Interviewer: The target is a BldC family transcriptional regulator from Streptosporangiaceae.

Target sequence: MTDHPAEPELGTEPVYTTAEVARMFRVDPKTVARWAAVGAIASIRTPGGQRRFKQSVVLHLMGTGNVAVAP

Starting minibinder: SIKMAIVEVVFEAPKEEKGSVNGRMMDFIAELPKVEKLGIEYKAVLKRKPEGDRVKITIKVEVKSKEAEEFKKVIEEDEKAGAADSITIKN

The predicted pose of the binder on its target:
């Protein structure tokens, strides 16, 4: 799991729901949806239109150290 | 003759509130597109200070010196982005 980046991660990388990300960041799910809508956090959509967030994206934003913030 | 300034935006809280600090940081990041729309070019680096009882996140935003006060004003007036614990222009 932790070292599985080569495949496009179609079914190998865990994803979080909007509600799960909201709990991790201590905000309402609507706030996470807004972040995704403006591109502050990368997301993908299921065929049914539900947002999903790759574990690597979420943990990167919650990690330690320096992170460049792109415009 | 282009001089740059650093605007430091700080978020901090006790360690047990790490989630909410990250949320406030993300709210700030989510408001940065407003700055781009005003034509203010910036480079930003997020720094996290590892420590025991407290979490501290500093976002260092490099802008042209002549635009630093405008950048700070825009951020302070934005309710979500202005929730930082401090916003300071450094030379």
């Amino acid at each position: 799991m932790t070292d599985h980046p080569a495949e496009p991660e179609l079914g190998t990388e865990p994803v979080y729901t909007t509600a799960e990300v909201a709990r991790m960041f201590r905000v309402d799910p609507k706030t996470v949806a807004r972040w995704a809508a403006v591109g502050a956090i990368a997301s993908i959509r299921t065929p049914g239109g539900q947002r999903r967030f790759k574990q690597s994206v979420v943990l990167h934003l919650m990690g330690t150290g320096n992170v460049a913030v792109a415009p | 003759s282009i001089k740059m300034a650093i605007v430091e935006v700080v978020f901090e809280a006790p360690k047990e509130e790490k989630g909410s600090v990250n949320g406030r940081m993300m709210d700030f990041i989510a408001e940065l597109p407003k700055v781009e729309k005003l034509g203010i070019e910036y480079k930003a680096v997020l720094k996290r200070k590892p420590e025991g009882d407290r979490v501290k996140i500093t976002i260092k935003v490099e802008v042209k010196s002549k635009e630093a006060e405008e950048f700070k004003k825009v951020i302070e007036e934005d309710e979500k982005a202005g929730a930082a614990d401090s916003i300071t222009i450094k030379n």

Designer: Every structure and binding effect we discuss is a computed prediction, not a measurement.

Interviewer: A30Y with K80D in the binder: keep or toss?

Designer: Toss; predicted binding worsens sharply. In the starting design, our baseline, A30 in the first helix rests against target W35, and loop residue K80 leans on target R34 despite their like charges. The variant has no reliable docked position. Aspartate should suit R34, so tyrosine crowding W35 is my suspicion, but the substitutions aren't separated.

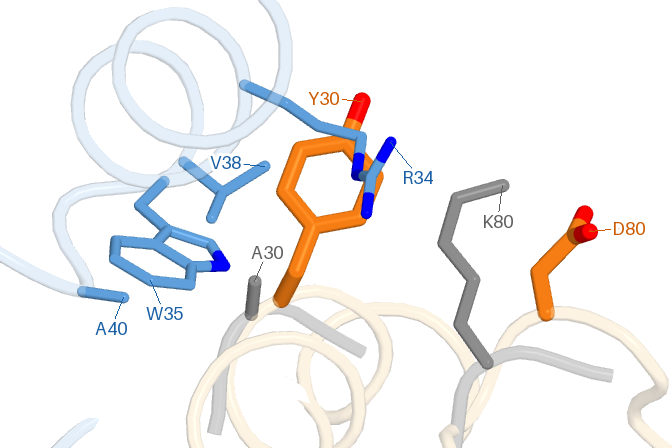
A30Y and K80D near target R34, W35, V38 and A40, with old side chains gray, new ones orange and target residues blue. Dashes in these pictures mark polar contacts in a single prediction; the text goes by what most predictions agree on, which may be fewer bonds.

Interviewer: Does the P33I and R48V variant bind less well than the baseline?

Designer: Yes, far less well in the prediction, and its placement is uncertain. Helix residue P33 only grazes target V38. R48, on the second strand, hydrogen-bonds to the backbone of target L61 and G63 and lies against M62 through T64. Valine's side chain can't make those bonds, though P33I may share the blame.

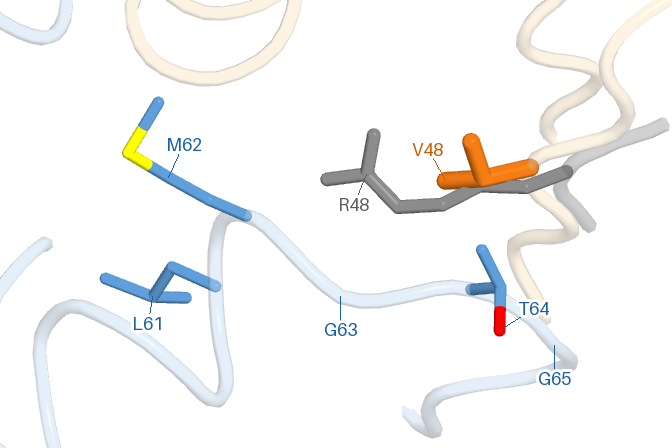
R48V beside target residues L61 through G65.

Interviewer: Does M26F with D27H undermine what the baseline does well?

Designer: Yes, it severely undermines predicted binding, leaving no dependable complex. Both sit in the first helix. M26 nestles among target F25, W35, A40 and L61, while D27 forms a salt bridge with target R34 and hydrogen-bonds and packs with W35. Phenylalanine is stiffer than methionine and histidine lacks the negative charge; either could matter.

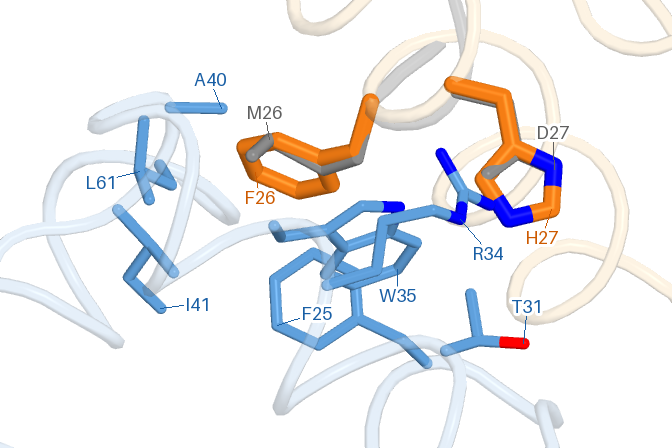
M26F and D27H near target F25, R34, W35, A40 and L61.

Interviewer: Is D27W with E36L bad news for binding?

Designer: Yes, very bad news by the prediction, with no clear docking. Tryptophan replaces the acid that pairs with target R34 with a bulky neutral ring. Leucine replaces E36, a helix residue touching target P71. The lost salt bridge is a plausible cause, but it isn't isolated.

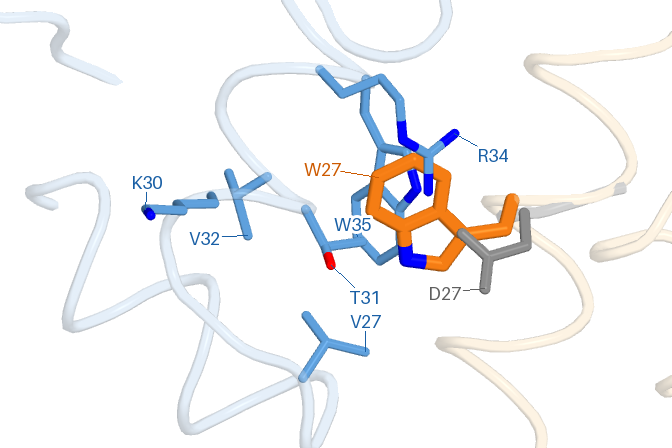
D27W near target T31, R34 and W35.

Interviewer: True or false: M26K would boost affinity.

Designer: False; predicted affinity drops steeply, and the binder finds no settled position. This substitution comes alone, so it says more. Lysine is long and flexible like methionine, but I infer that its charge is costly to bury among the target's nonpolar F25, W35, A40 and L61.

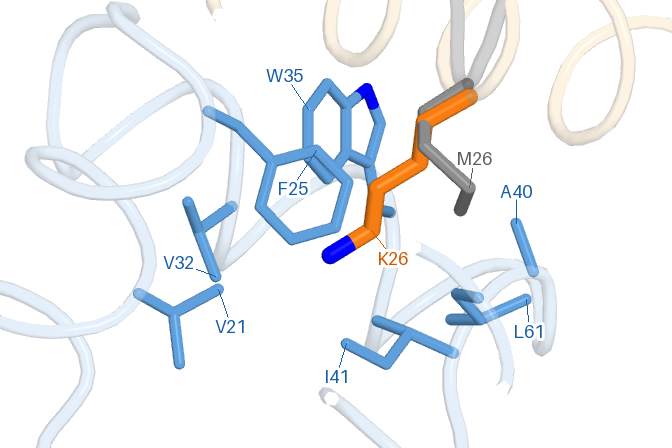
M26K among target F25, W35, A40, I41 and L61.

Interviewer: Assuming the D27Y and L46K variant were built, would it beat the baseline?

Designer: Probably not; it is expected to fall short, and its docking is doubtful. Tyrosine gives up the charge pairing with target R34. L46, on the second strand, shares backbone hydrogen bonding with target V67 and packs against it. Lysine could keep the backbone bonding but brings a charge beside that valine. I can't apportion the loss.

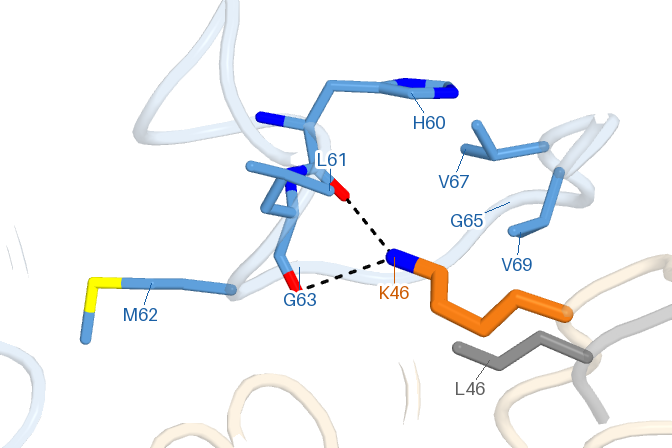
L46K near target L61, G65, V67 and V69.

Interviewer: E31P with K80Q: keep or toss?

Designer: Toss; modelled binding worsens. E31 forms a salt bridge with target R34, whereas proline hardly reaches it, and Q80 loses K80's contact there. Binder N22 gains a hydrogen bond to the target's M62 backbone, but D27 loses its bond to W35, and A44 and V45 stop packing on target V69 and N66. Proline may disturb the helix as well as remove an acid, though both substitutions could contribute.

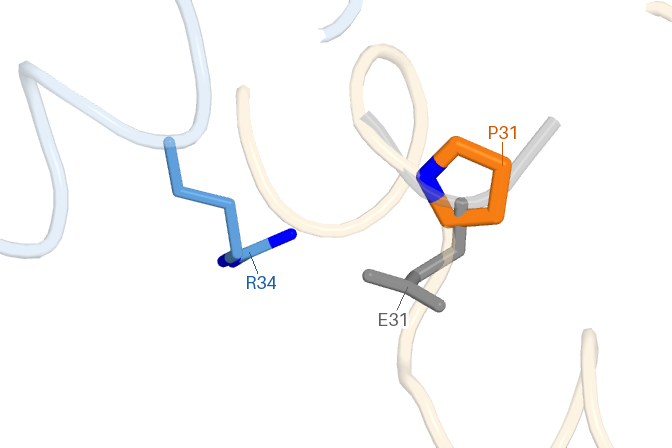
E31P beside target R34.

Interviewer: Does the M25E and I29A variant bind less well than the baseline?

Designer: Yes, it is predicted to bind much less well, with no trustworthy arrangement. In the binder's first helix, M25 just brushes target L61, and I29 packs against target A40 and V69. Alanine may leave a gap while glutamate brings charge to a greasy surface, and either might do the damage.

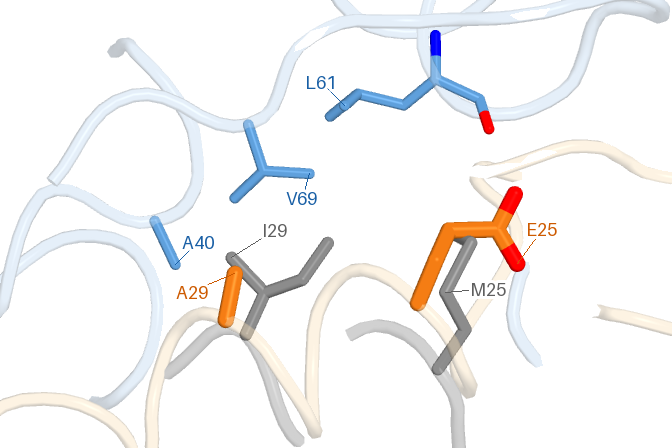
I29A and M25E near target A40, L61 and V69.

Interviewer: Does L32Y undermine the baseline's hold on the target?

Designer: Yes, it weakens the predicted hold. Helix residue L32 only skims target V69, and tyrosine makes no lasting contact. Elsewhere, binder V45 loses its packing on target N66, and R48 its hydrogen bond to the G63 backbone. Perhaps the larger ring shifts how the binder's helix and strand sit together.

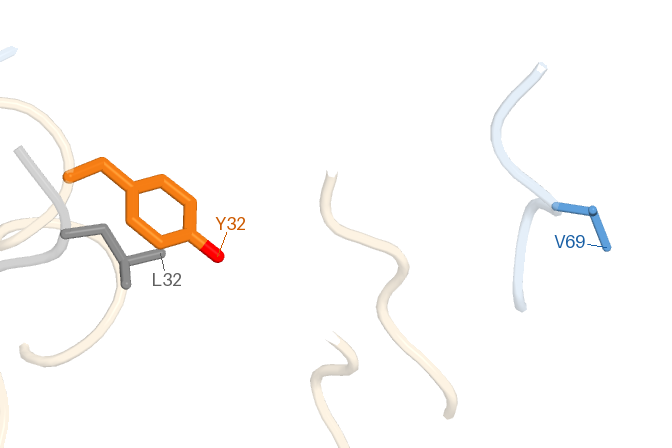
L32Y near target V69.

Interviewer: Is G23Q bad news for binding?

Designer: Yes, the prediction is much worse and gives no credible placement. G23, in the first helix, lightly touches target F25, V27 and W35. Glycine has no side chain, which probably lets the helix approach closely, and glutamine may simply not fit. A residue with little contact can still matter by leaving room.

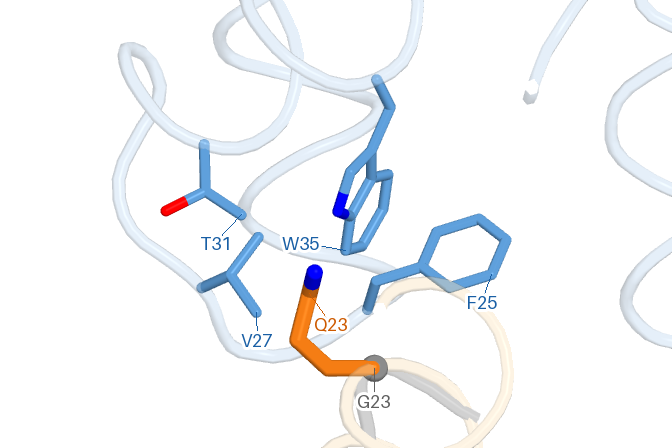
G23Q near target F25, V27, T31 and W35.

Interviewer: True or false: M26F with L32T would raise affinity.

Designer: False; computed affinity falls a long way, and the docking is unresolved. Phenylalanine again replaces methionine in the pocket by target F25 and W35, where a rigid ring may fit poorly. But threonine, polar and less suited to helices, also replaces L32 near target V69, so the ring isn't judged alone.

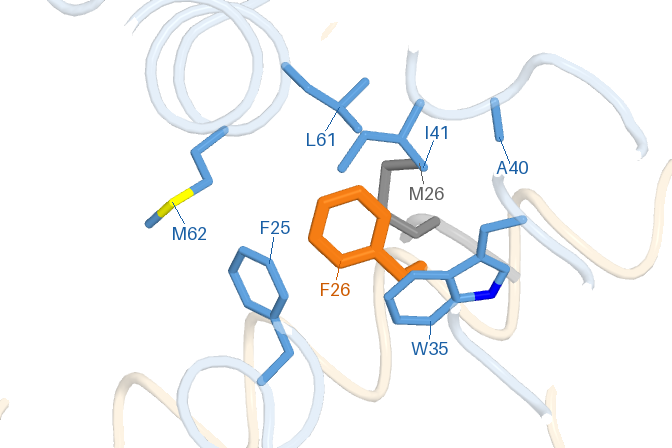
M26F among target F25, W35, A40, I41 and L61.

Interviewer: If the R48N variant were built, would it beat the baseline?

Designer: Probably not; it falls short in the prediction, with no firm placement. Asparagine can donate hydrogen bonds, but it is short and neutral. Arginine reaches the backbone of target L61 and G63, at the end of a helix, where exposed carbonyls tend to welcome positive charge. Reach, charge or both seem to matter.

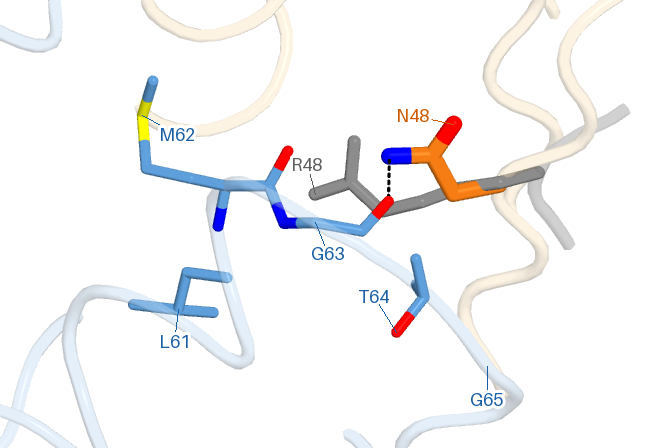
R48N beside target residues L61 through G65.

Interviewer: D27E: keep or toss?

Designer: Keep; predicted binding improves, and this becomes the baseline. Glutamate retains aspartate's salt bridge to target R34 and its hydrogen bond and packing with W35. Since the partners are unchanged, they don't explain the gain. The extra methylene may ease the geometry, and glutamate generally suits a helix better.

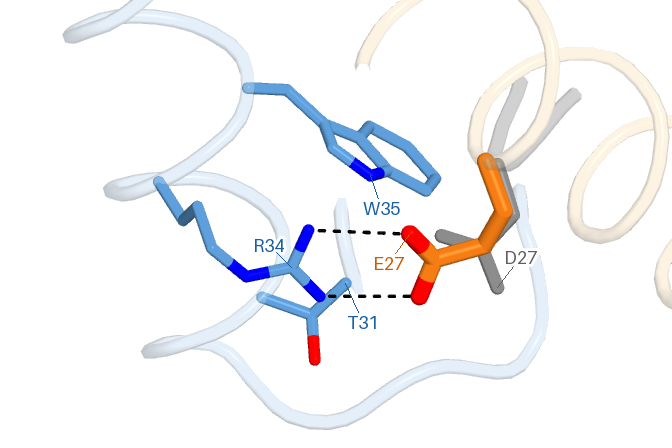
D27E beside target T31, R34 and W35.

Interviewer: Does the M26D and E27R variant bind less well than this baseline?

Designer: Yes, far less well as modelled, and no reliable complex emerges. Aspartate puts a charge where methionine fills the target's nonpolar pocket, and arginine turns the attraction to target R34 into likely repulsion. Both look unfavorable, though their separate costs are unknown.

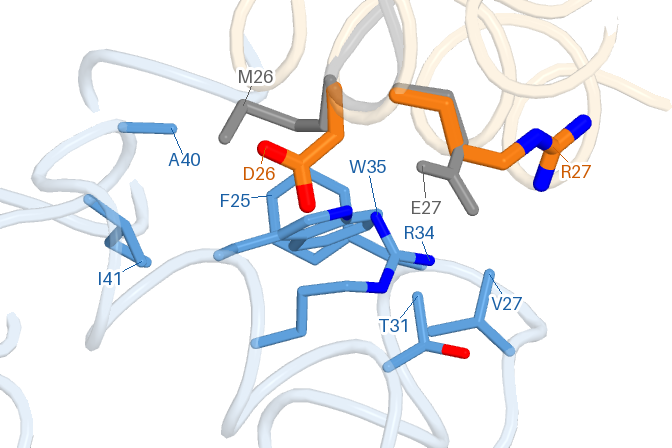
M26D and E27R near target F25, R34, W35 and A40.

Interviewer: Does M26F with E27L undermine what the baseline does well?

Designer: Yes, predicted binding suffers badly, and the placement is unclear. Leucine might still lie against target W35, but it can't replace glutamate's hydrogen bond or salt bridge. Phenylalanine changes the shape filling the neighboring pocket. Nonpolar character alone doesn't appear sufficient for this pair of positions.

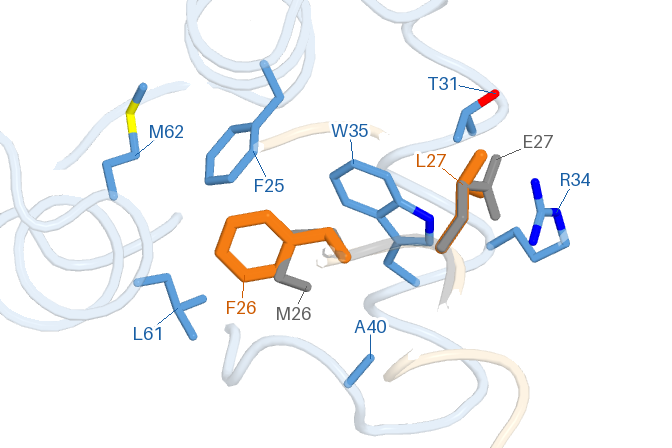
M26F and E27L near target F25, R34, W35 and L61.

Interviewer: Is M26K with K80E bad news for binding?

Designer: Yes, it brings a large predicted loss and no convincing docking. Replacing K80, which rests on target R34, with an acid could in principle add attraction. But M26K, with its charge in the pocket, is already very damaging alone, and K80E doesn't rescue it. That says little about K80E by itself.

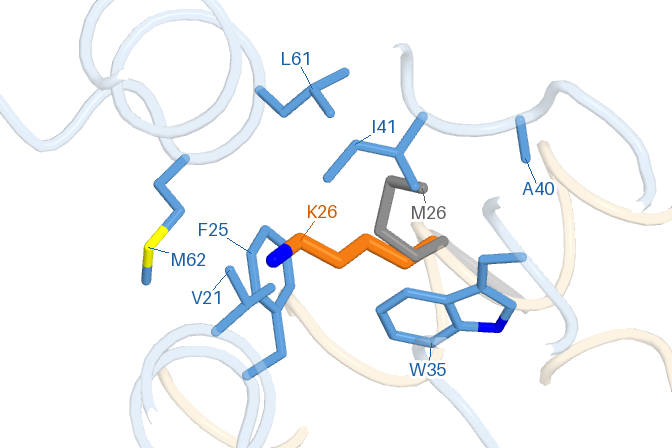
M26K among target F25, W35, A40, I41 and L61.

Interviewer: True or false: N22A with R48K would boost affinity.

Designer: True, predicted affinity goes up, and both enter the baseline. In the first helix, N22 touches target F25 and M62; alanine keeps only F25. In the outgoing baseline, R48 hydrogen-bonds to the backbone of target L61 and M62. Lysine instead bonds to that of H60, L61 and G63, and its own backbone pairs with G65. It stays long and positive and may cap the target's helix more neatly, but alanine's preference for helices could also contribute.

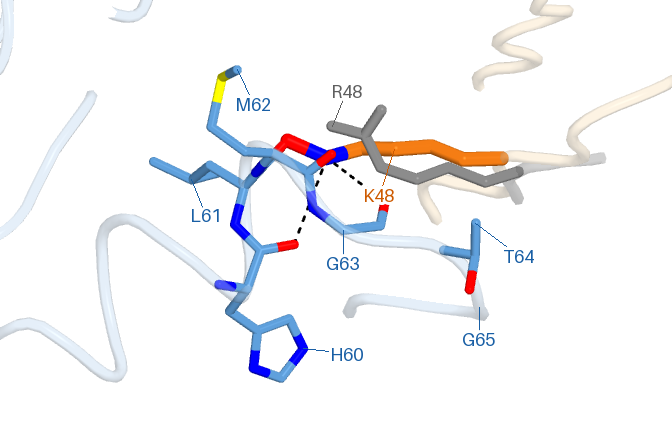
R48K beside target residues H60 through G65.

Interviewer: Assuming the L46A and A83R variant were built, would it beat the baseline?

Designer: Most likely, yes; predicted binding improves, so both are carried forward. A46 gives up leucine's packing on target V67 but keeps the backbone hydrogen bonding, which suggests the strand pairing is what counts there. Loop position 83 has no persistent target contact as alanine or arginine. The contacts don't explain the gain, and neither substitution can claim it alone.

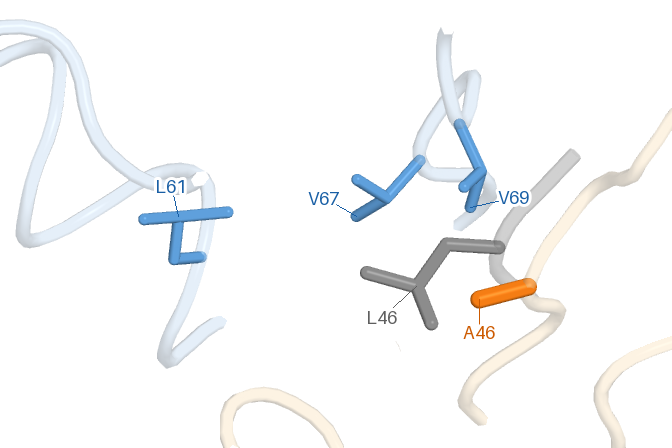
L46A near target L61, V67 and V69.

Interviewer: Y42L: keep or toss?

Designer: Either; predicted binding is about the same, so the baseline keeps tyrosine. Loop residue Y42 hydrogen-bonds to the backbone of target A70 and packs on P71, while leucine scarcely meets them. Binder K43 picks up contact with P71 and A44 gains backbone bonding with A70, though E31 loses its salt bridge to target R34. The gains and losses may cancel.

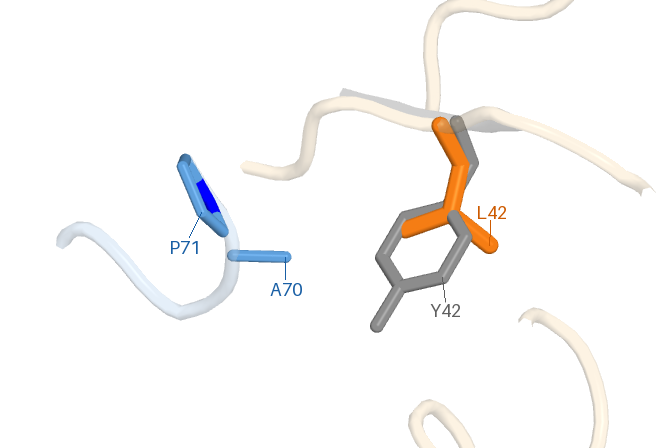
Y42L beside target A70 and P71.

Interviewer: Which design comes out best overall?

Designer: The one carrying N22A, D27E, L46A, R48K and A83R. It is predicted to bind far better than the start, with a confidently modelled interface.

Its sequence is: SIKMAIVEVVFEAPKEEKGSVAGRMMEFIAELPKVEKLGIEYKAVAKKKPEGDRVKITIKVEVKSKEAEEFKKVIEEDEKAGRADSITIKN

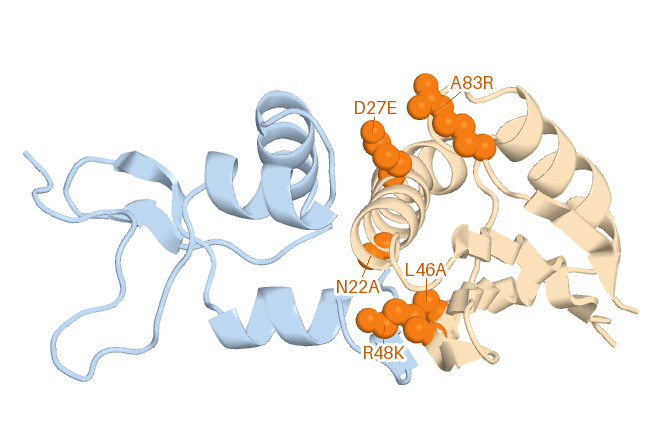
The final complex, with the target pale blue, the binder pale orange and side chains that differ from the start as orange spheres.

Interviewer: So what does this target want from a binder?

Designer: The predictions favor a helix lying closely across target F25 and W35. Binder M26 supplies a flexible, nonpolar side chain to the pocket they form with A40, I41 and L61, and I29 extends that packing to V69. Small residues sit at 22, 23 and 30, with the clearest evidence for glycine at 23. Position 27 favors an acid, glutamate over aspartate, engaging target R34 and W35, with E31 also pairing with R34.

Alongside, they favor a strand whose backbone at binder positions 44 and 46 pairs with target V69 and V67; alanine suffices at both. Position 48 calls for a long, positive side chain, lysine in the best design, reaching the target backbone around H60 to G63. Position 42 tolerates either tyrosine or leucine.

They argue against charge at binder position 26, added bulk at 23, tyrosine at 32 and a short, neutral residue at 48. Phenylalanine at 26, losing the acid at 27, alanine at 29, tyrosine at 30 and proline at 31 also look risky, though each appears only alongside another substitution.